# Side-chain replacements in a minibinder against dihydroorotate dehydrogenase

The starting design is an 88-residue minibinder that lays a loop and its second helix against dihydroorotate dehydrogenase from Gammaproteobacteria. Every structure and binding outcome here is computed, with no measurement behind it.

Target sequence: MSDSTVCLLLTTCPDAATAQALADGLVSARLAACVSQLPGMISTYRWQGQIQRESEIQLIIKTSNARRAQAMDHIQTHHPYDVPEILALPVSDGLPAYLAWVAHNSAEDC

Starting binder: DNEANAEELIEIIRLMIRLAEMMANGGDDQEPDPKTYSIEGLIRYILIRLRYLARKLERDLRRNPGDRIARIIYRIVMIFIRIVEALQ

The two are predicted to dock like this:
Amino acid sequence: MSDSTVCLLLTTCPDAATAQALADGLVSARLAACVSQLPGMISTYRWQGQIQRESEIQLIIKTSNARRAQAMDHIQTHHPYDVPEILALPVSDGLPAYLAWVAHNSAEDC
Amino acid sequence: DNEANAEELIEIIRLMIRLAEMMANGGDDQEPDPKTYSIEGLIRYILIRLRYLARKLERDLRRNPGDRIARIIYRIVMIFIRIVEALQ
């Protein structure tokens, strides 16, 4: 099963300031072509035997396989959480022009 | 709006106090939570929020250069940025 050269990265942020800082940093460094910021979500999880609910912002980061490792490292080193969500999802298919645009805009400087 | 910006600055000051407490106690803080901050993470978070507020204030001041309250808040934010950057 072949995948495209594009992948998505997922990370969650505590607020708009953090989301914007990560988005700006990733796009400016050409580590992502686009970062979507999805507010209005609640993360539910268990901690110390009790259910926790936190309001967060989900980032969906469109990047290329070639930049994936550097993008994940950027998120880790710039994220305020001690153990942030950083997940990589392959993109199996998409509109060819869009996939090309992502690859082009997440390529190292020429 | 100046009231919202002042409230944000107050919240940032509370984070700076928590940072000072963590640094005084050698970083021995609360039980692990996947969304907690180390000292380095908290410094990062405070700077993120300060810089975000500074950019908002810069936009507000471009639209209304005569807003004295916004200018005072902006000057305070810029001082705090320098203080917290010195901790990195």
């Amino acid at each position: 099963m072949s995948d495209s050269t594009v992948c998505l990265l997922l990370t969650t942020c505590p607020d708009a300031a953090t989301a914007q800082a990560l988005a700006d940093g990733l796009v400016s460094a050409r580590l992502a072509a686009c970062v979507s910021q999805l507010p209005g979500m609640i993360s539910t999880y268990r901690w110390q035997g009790q259910i926790q609910r936190e309001s967060e912002i989900q980032l969906i980061i469109k990047t290329s396989n070639a930049r994936r490792a550097q993008a994940m490292d950027h998120i880790q080193t710039h994220h305020p959480y001690d153990v942030p969500e950083i997940l990589a999802l392959p993109v199996s298919d998409g509109l060819p022009a869009y996939l090309a645009w992502v690859a082009h805009n997440s390529a190292e400087d020429c | 709006d100046n009231e919202a910006n002042a409230e944000e600055l107050i919240e940032i000051i509370r984070l700076m106090i928590r940072l000072a407490e963590m640094m005084a106690n050698g970083g021995d803080d609360q039980e692990p939570d996947p969304k907690t901050y180390s000292i380095e993470g908290l410094i990062r978070y405070i700077l993120i929020r300060l810089r975000y507020l500074a950019r908002k204030l810069e936009r507000d001041l471009r639209r209304n250069p005569g807003d004295r309250i916004a200018r005072i808040i902006y000057r305070i934010v810029m001082i705090f940025i320098r203080i917290v950057e010195a901790l990195q």

The binder's loop, from E31 to Y37, runs across target residues Y45, W47, Q48, E56 and P80 to D82. On the helix, binder R44 reaches target T77 to H79, while binder Y45, I48 and Y52 cover the target from P14 to A21. Each variant is made from the baseline, the best design so far.

1. Introduced into the baseline, I48V produces a large loss in predicted binding. Binder I48 rests against A17, T18 and A21 on a target helix, and with valine the complex cannot be modelled reliably. Valine is just one carbon smaller, which suggests that this patch needs isoleucine's reach.

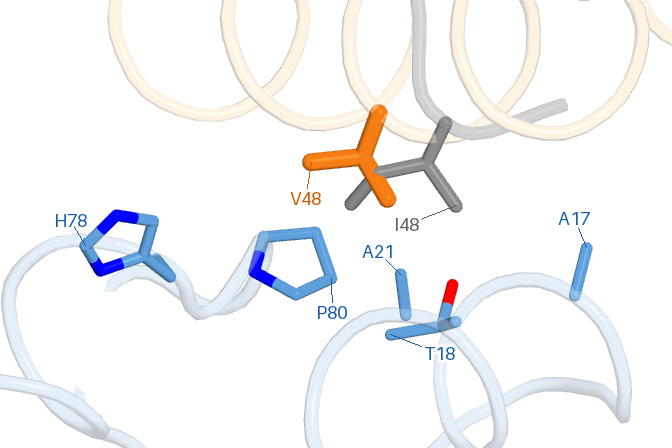
I48V beside target A17, T18 and A21, with the old side chain gray, the new one orange and target residues blue. The close-ups each come from a single predicted structure, whose polar contacts are dashed; some don't hold up in repeat predictions, and the text doesn't count them.

2. Here's what G41V does to this binder: it sharply lowers predicted affinity. The glycine, in the second helix, only grazes target P80, and the valine variant has no dependable placement. There may be too little room for a branched side chain.

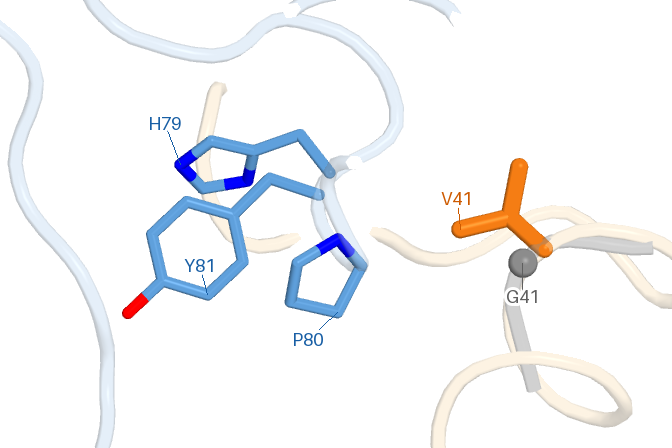
G41V with target H79, P80 and Y81.

3. In the K35L variant, modelled recognition of the target is far poorer than in the baseline. The loop lysine lies against target Y45 and Y81 and forms a salt bridge with E56. Leucine yields no convincing complex, perhaps because it lacks both lysine's length and its charge.

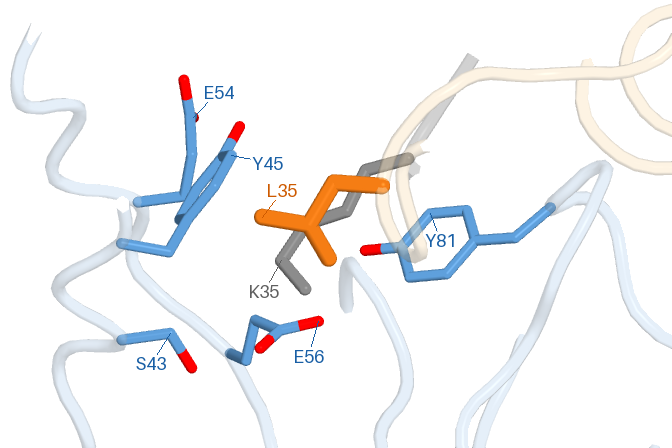
K35L among target Y45, E56 and Y81.

4. Against the target, the Y37M variant is predicted to perform better than the baseline. Methionine keeps the loop tyrosine's contacts with target P80 and Y81, while binder T36 and the backbone of S38 gain hydrogen bonds to target D82. A slimmer, flexible side chain may let its neighbours settle closer. Y37M is carried forward.

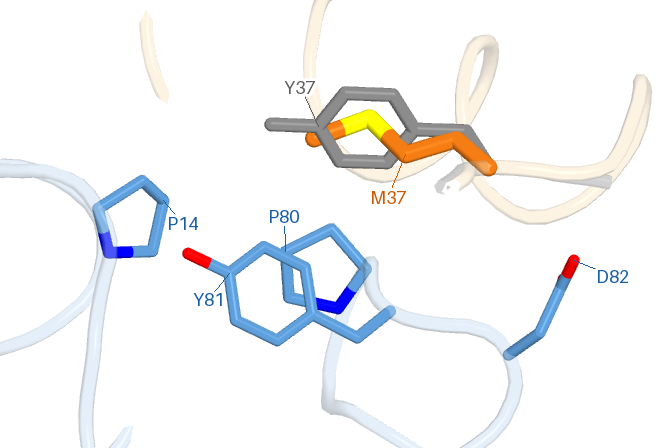
Y37M beside target P80, Y81 and D82.

5. Introduced into the new baseline, Y52H produces a loss in computed binding. From the binder's helix, tyrosine covers target A16, A17 and Q20, whereas histidine retains only A17. The newly gained bonds to target D82 also disappear. The smaller, more polar ring probably buries less of the target helix.

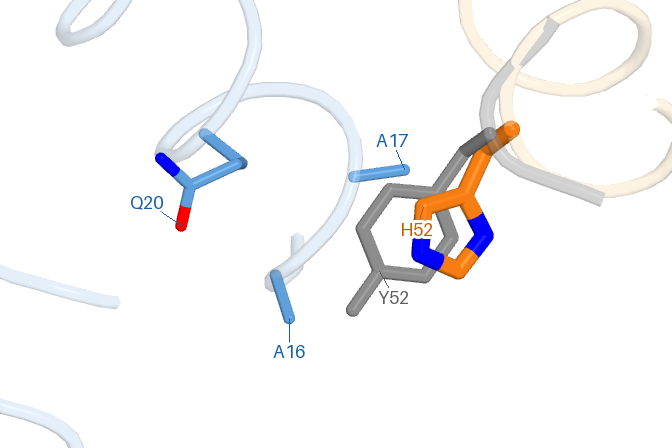
Y52H with target A16, A17 and Q20.

6. What M37V does to this binder is lower its predicted affinity steeply. Valine gives up methionine's packing against target P80 and Y81 and merely brushes D82, to which binder T36 loses a hydrogen bond. Both tyrosine and methionine reach the patch, so length seems to matter.

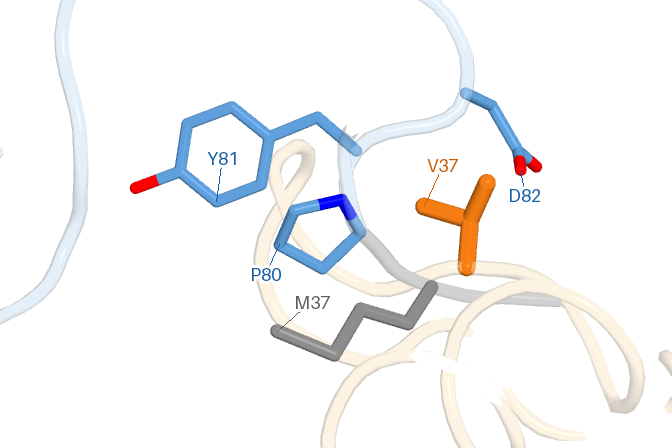
M37V near target P80, Y81 and D82.

7. In the K35V variant, predicted recognition is poorer than in the baseline. Valine still touches target Y45 and Y81 but misses E56, and binder T36 loses a hydrogen bond to target D82. Lysine contacts E56 without a salt bridge in this baseline, so its advantage over leucine and valine may involve shape as well as charge.

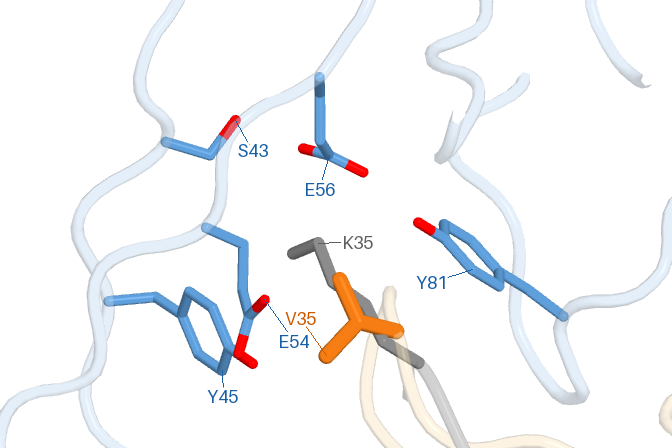
K35V with target Y45, E56 and Y81.

8. Against the target, the R49V variant is expected to perform worse than the baseline. Either residue only skims target D15 and A17. Elsewhere, binder Y45 loses contact with target P14, and binder T36 gains contact with target W47. The direct contacts do not explain the loss, though valine's low preference for helices could contribute.

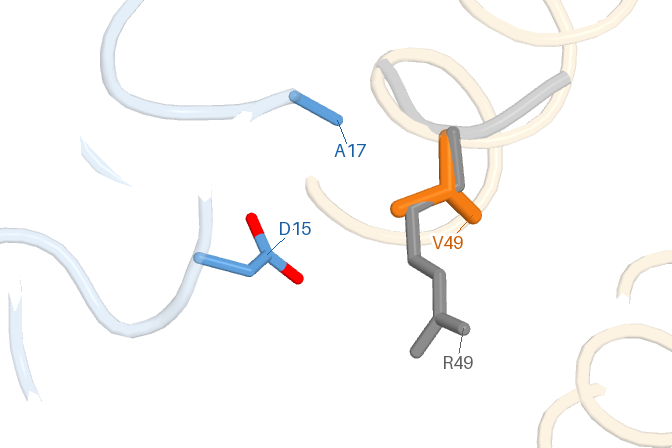
R49V near target D15 and A17.

9. Placed in the baseline, Y45K produces a large loss in modelled binding. This tyrosine on the binder's helix nestles against target P14, D15 and P80 and hydrogen-bonds to D15. With lysine, no trustworthy arrangement emerges. A positive charge near D15 apparently cannot replace a broad ring against the prolines.

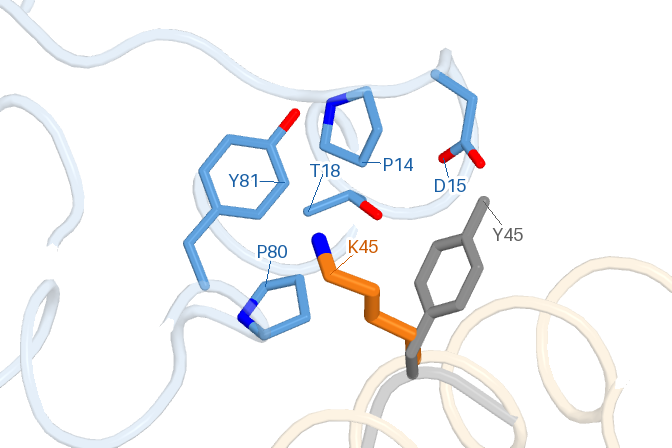
Binder Y45K laid onto the earlier design's pose, with target P14, D15 and P80.

10. Here's what D33V does to this binder: it keeps predicted affinity about the same. Both side chains lean on target W47 from the loop, although binder K35 loses contact with target E56 in the variant. The aspartate's charge seems dispensable, but valine is not carried forward.

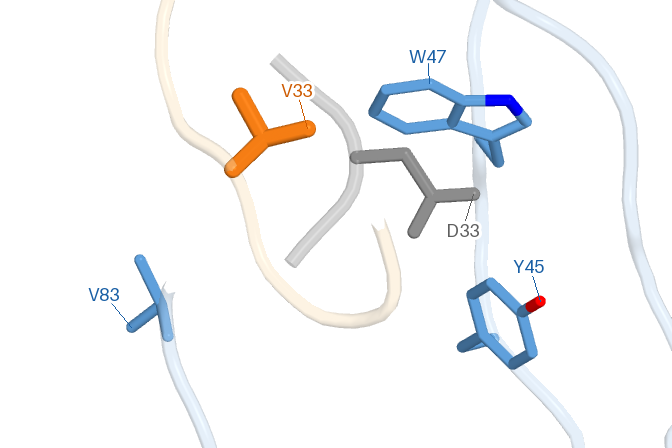
D33V beside target Y45, W47 and V83.

11. In the S38D variant, computed recognition is poorer than in the baseline. The loop serine's backbone hydrogen-bonds to target D82. Aspartate loses that bond and brings its own negative charge close to D82, making repulsion the likely cause.

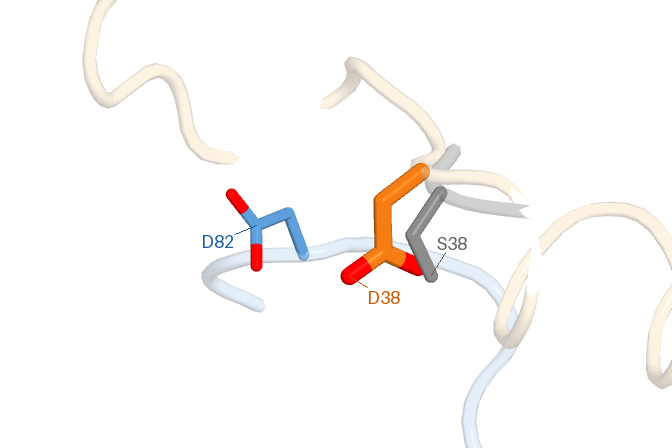
S38D with target D82.

12. Against the target, the G41N variant is predicted to fare worse than the baseline. Asparagine presses against target P80, which glycine hardly meets, and hydrogen-bonds to D82. Binder E31 also gains a hydrogen bond to target Q48. These additions may not repay the cost of fitting a side chain into a tight space.

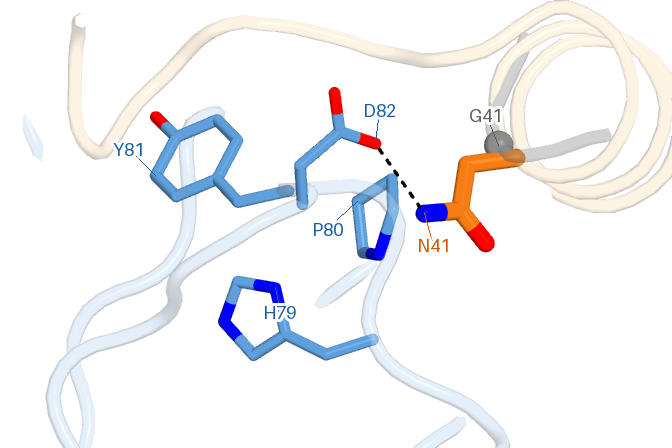
G41N near target P80 and D82.

13. Introduced into the baseline, G41L produces a severe loss in predicted binding. Glycine's light contact with target P80 gives way to a complex whose arrangement is uncertain. As with valine, hydrophobic bulk probably crowds the spot where the binder's helix passes the target's loop.

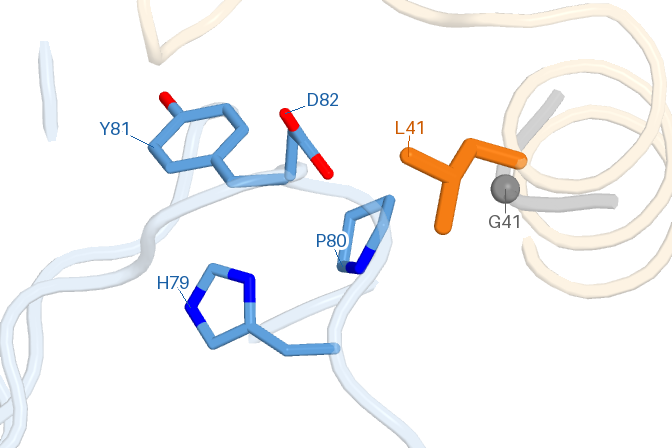
G41L beside target H79 through D82.

14. Here's what D33G does to this binder: it greatly raises predicted affinity. Aspartate's contact with target W47 is exchanged for a hydrogen bond between the backbones of glycine and target V83, and binder P32 now rests on target D82. Since valine made little difference, the gain plausibly comes from glycine's backbone freedom more than from removing a charge. D33G joins Y37M in the baseline.

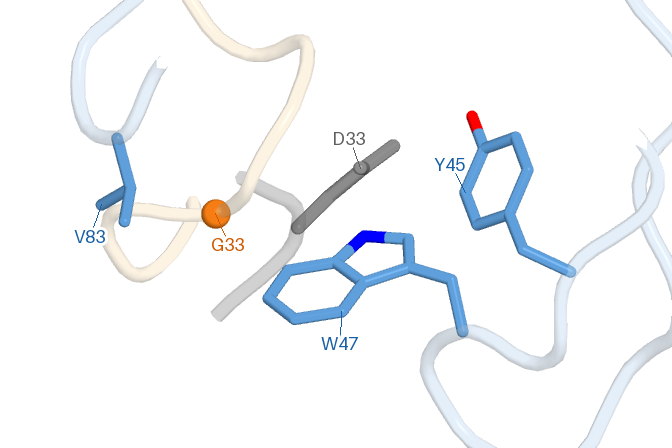
D33G with target Y45, W47 and V83.

15. In the P34W variant, modelled recognition is poorer than in the new baseline. Proline sits against target Y45 and W47, while tryptophan keeps only Y45. Binder G33 loses its backbone bond to target V83, and binder K35 its contact with target E56. Proline's compact ring may hold the loop in a shape that serves both neighbours.

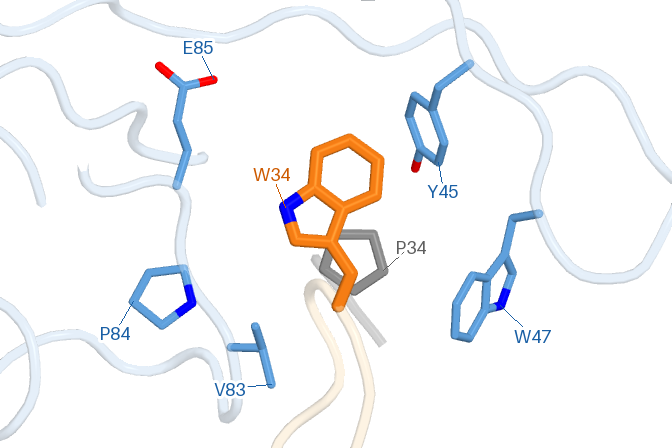
P34W among target Y45, W47 and V83.

16. Against the target, the G41Y variant is predicted to perform far worse than the baseline. Unlike glycine, tyrosine lies firmly against target P80 and D82. Binder M37 and S38 gain hydrogen bonds to D82, and binder R49 forms a salt bridge with target D15. However, binder R44 loses its hold on target H78 and H79, and binder I48 leaves target T18, suggesting that the ring wedges the helix out of position.

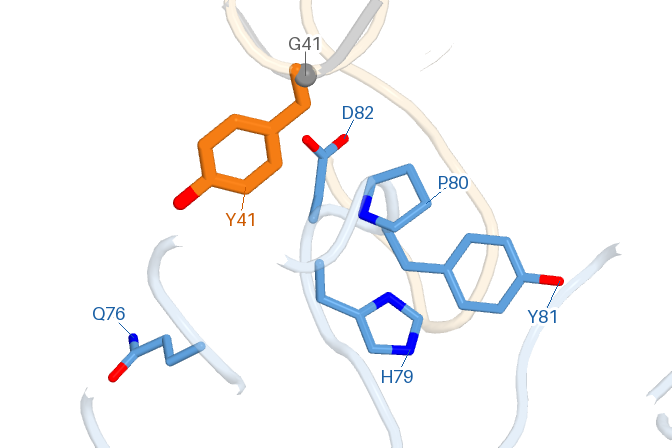
G41Y beside target H79, P80 and D82.

17. Added to the baseline, S38N produces essentially no net change in computed binding. Asparagine preserves serine's backbone bond to target D82 and adds packing and side-chain hydrogen bonding there. Its size resembles aspartate's, which supports charge as the trouble with S38D. Serine stays.

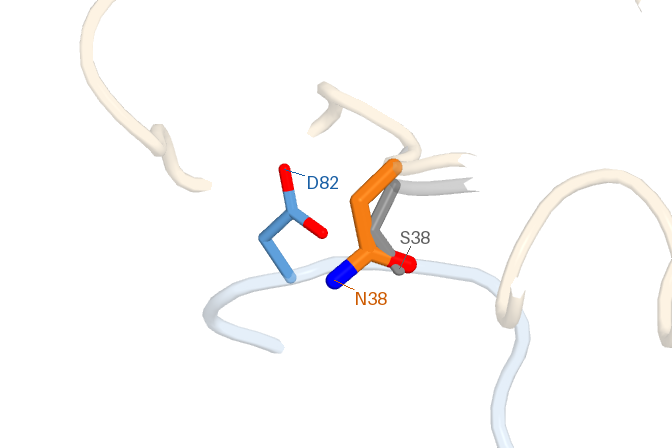
S38N next to target D82.

18. R44I leaves this binder's predicted affinity roughly unchanged. From the helix, arginine hydrogen-bonds to the backbone of target T77 and H79 and lies against H78, whereas isoleucine only skirts that stretch. The contacts do not explain why losing those bonds costs so little. Arginine is retained.

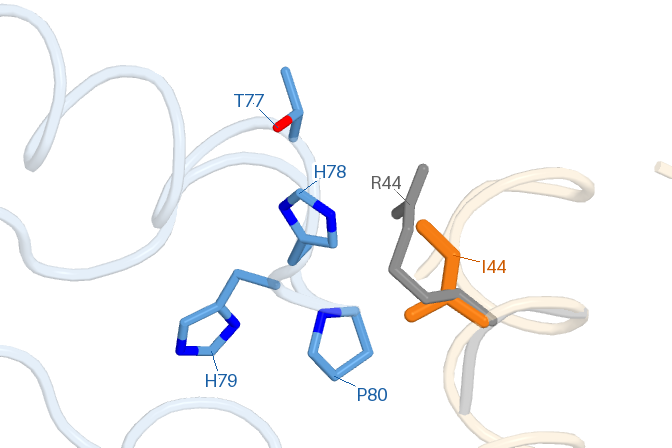
R44I with target T77 through P80.

19. In the Q30V variant, predicted recognition is about equal to that of the baseline. The loop glutamine has only marginal contact with target Q48, and valine finds no lasting partner. The position appears peripheral, and the baseline stands.

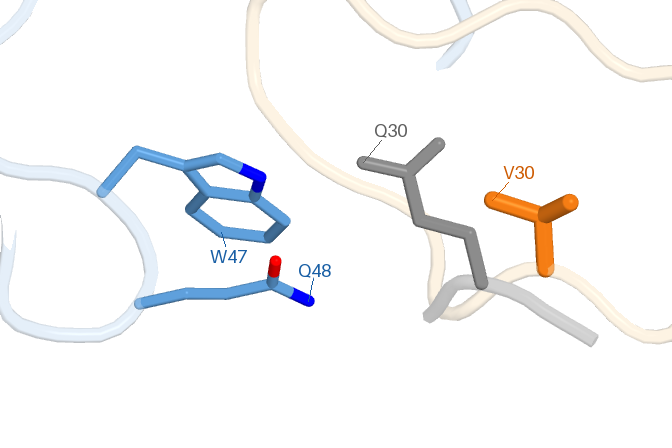
Q30V near target W47 and Q48.

The best design overall carries Y37M and D33G. It has a confidently modelled interface and is predicted to bind far better than the start.

Final binder: DNEANAEELIEIIRLMIRLAEMMANGGDDQEPGPKTMSIEGLIRYILIRLRYLARKLERDLRRNPGDRIARIIYRIVMIFIRIVEALQ

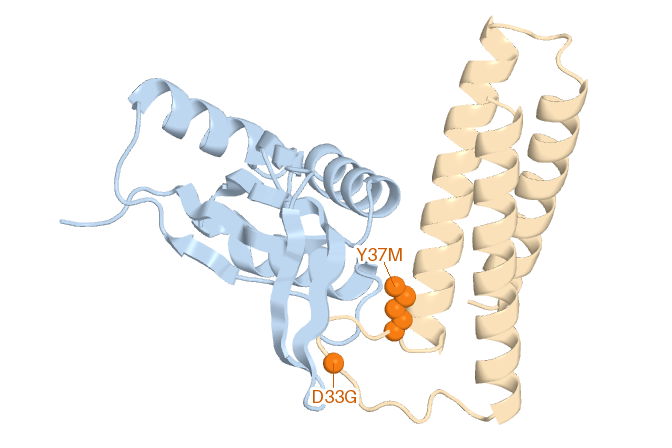
The whole final complex, with the target pale blue, the binder pale orange and the side chains that differ from the start as orange spheres.

Against this target, the predictions favor a binder loop whose backbone can hydrogen-bond to target D82 and V83. That means glycine at binder position 33, proline at 34 against target Y45 and W47, and a long, positive lysine at 35 reaching target E56. A flexible methionine at 37 suits target P80 and Y81, while binder T36 and a neutral, polar residue at 38 engage target D82.

On the binder's helix, they favor glycine at 41, tyrosine at 45 against target P14, D15 and P80, and isoleucine at 48 with tyrosine at 52 along the target helix. Arginine is preferred to valine at 49, while positions 30 and 44 tolerate the replacements tried.

The predictions argue against negative charge beside target D82, a bulky ring at binder position 34, and shortened side chains at 35, 48 or 52, or one as short as valine at 37. Every side chain tried at binder position 41 is also disfavored, even those that add contacts.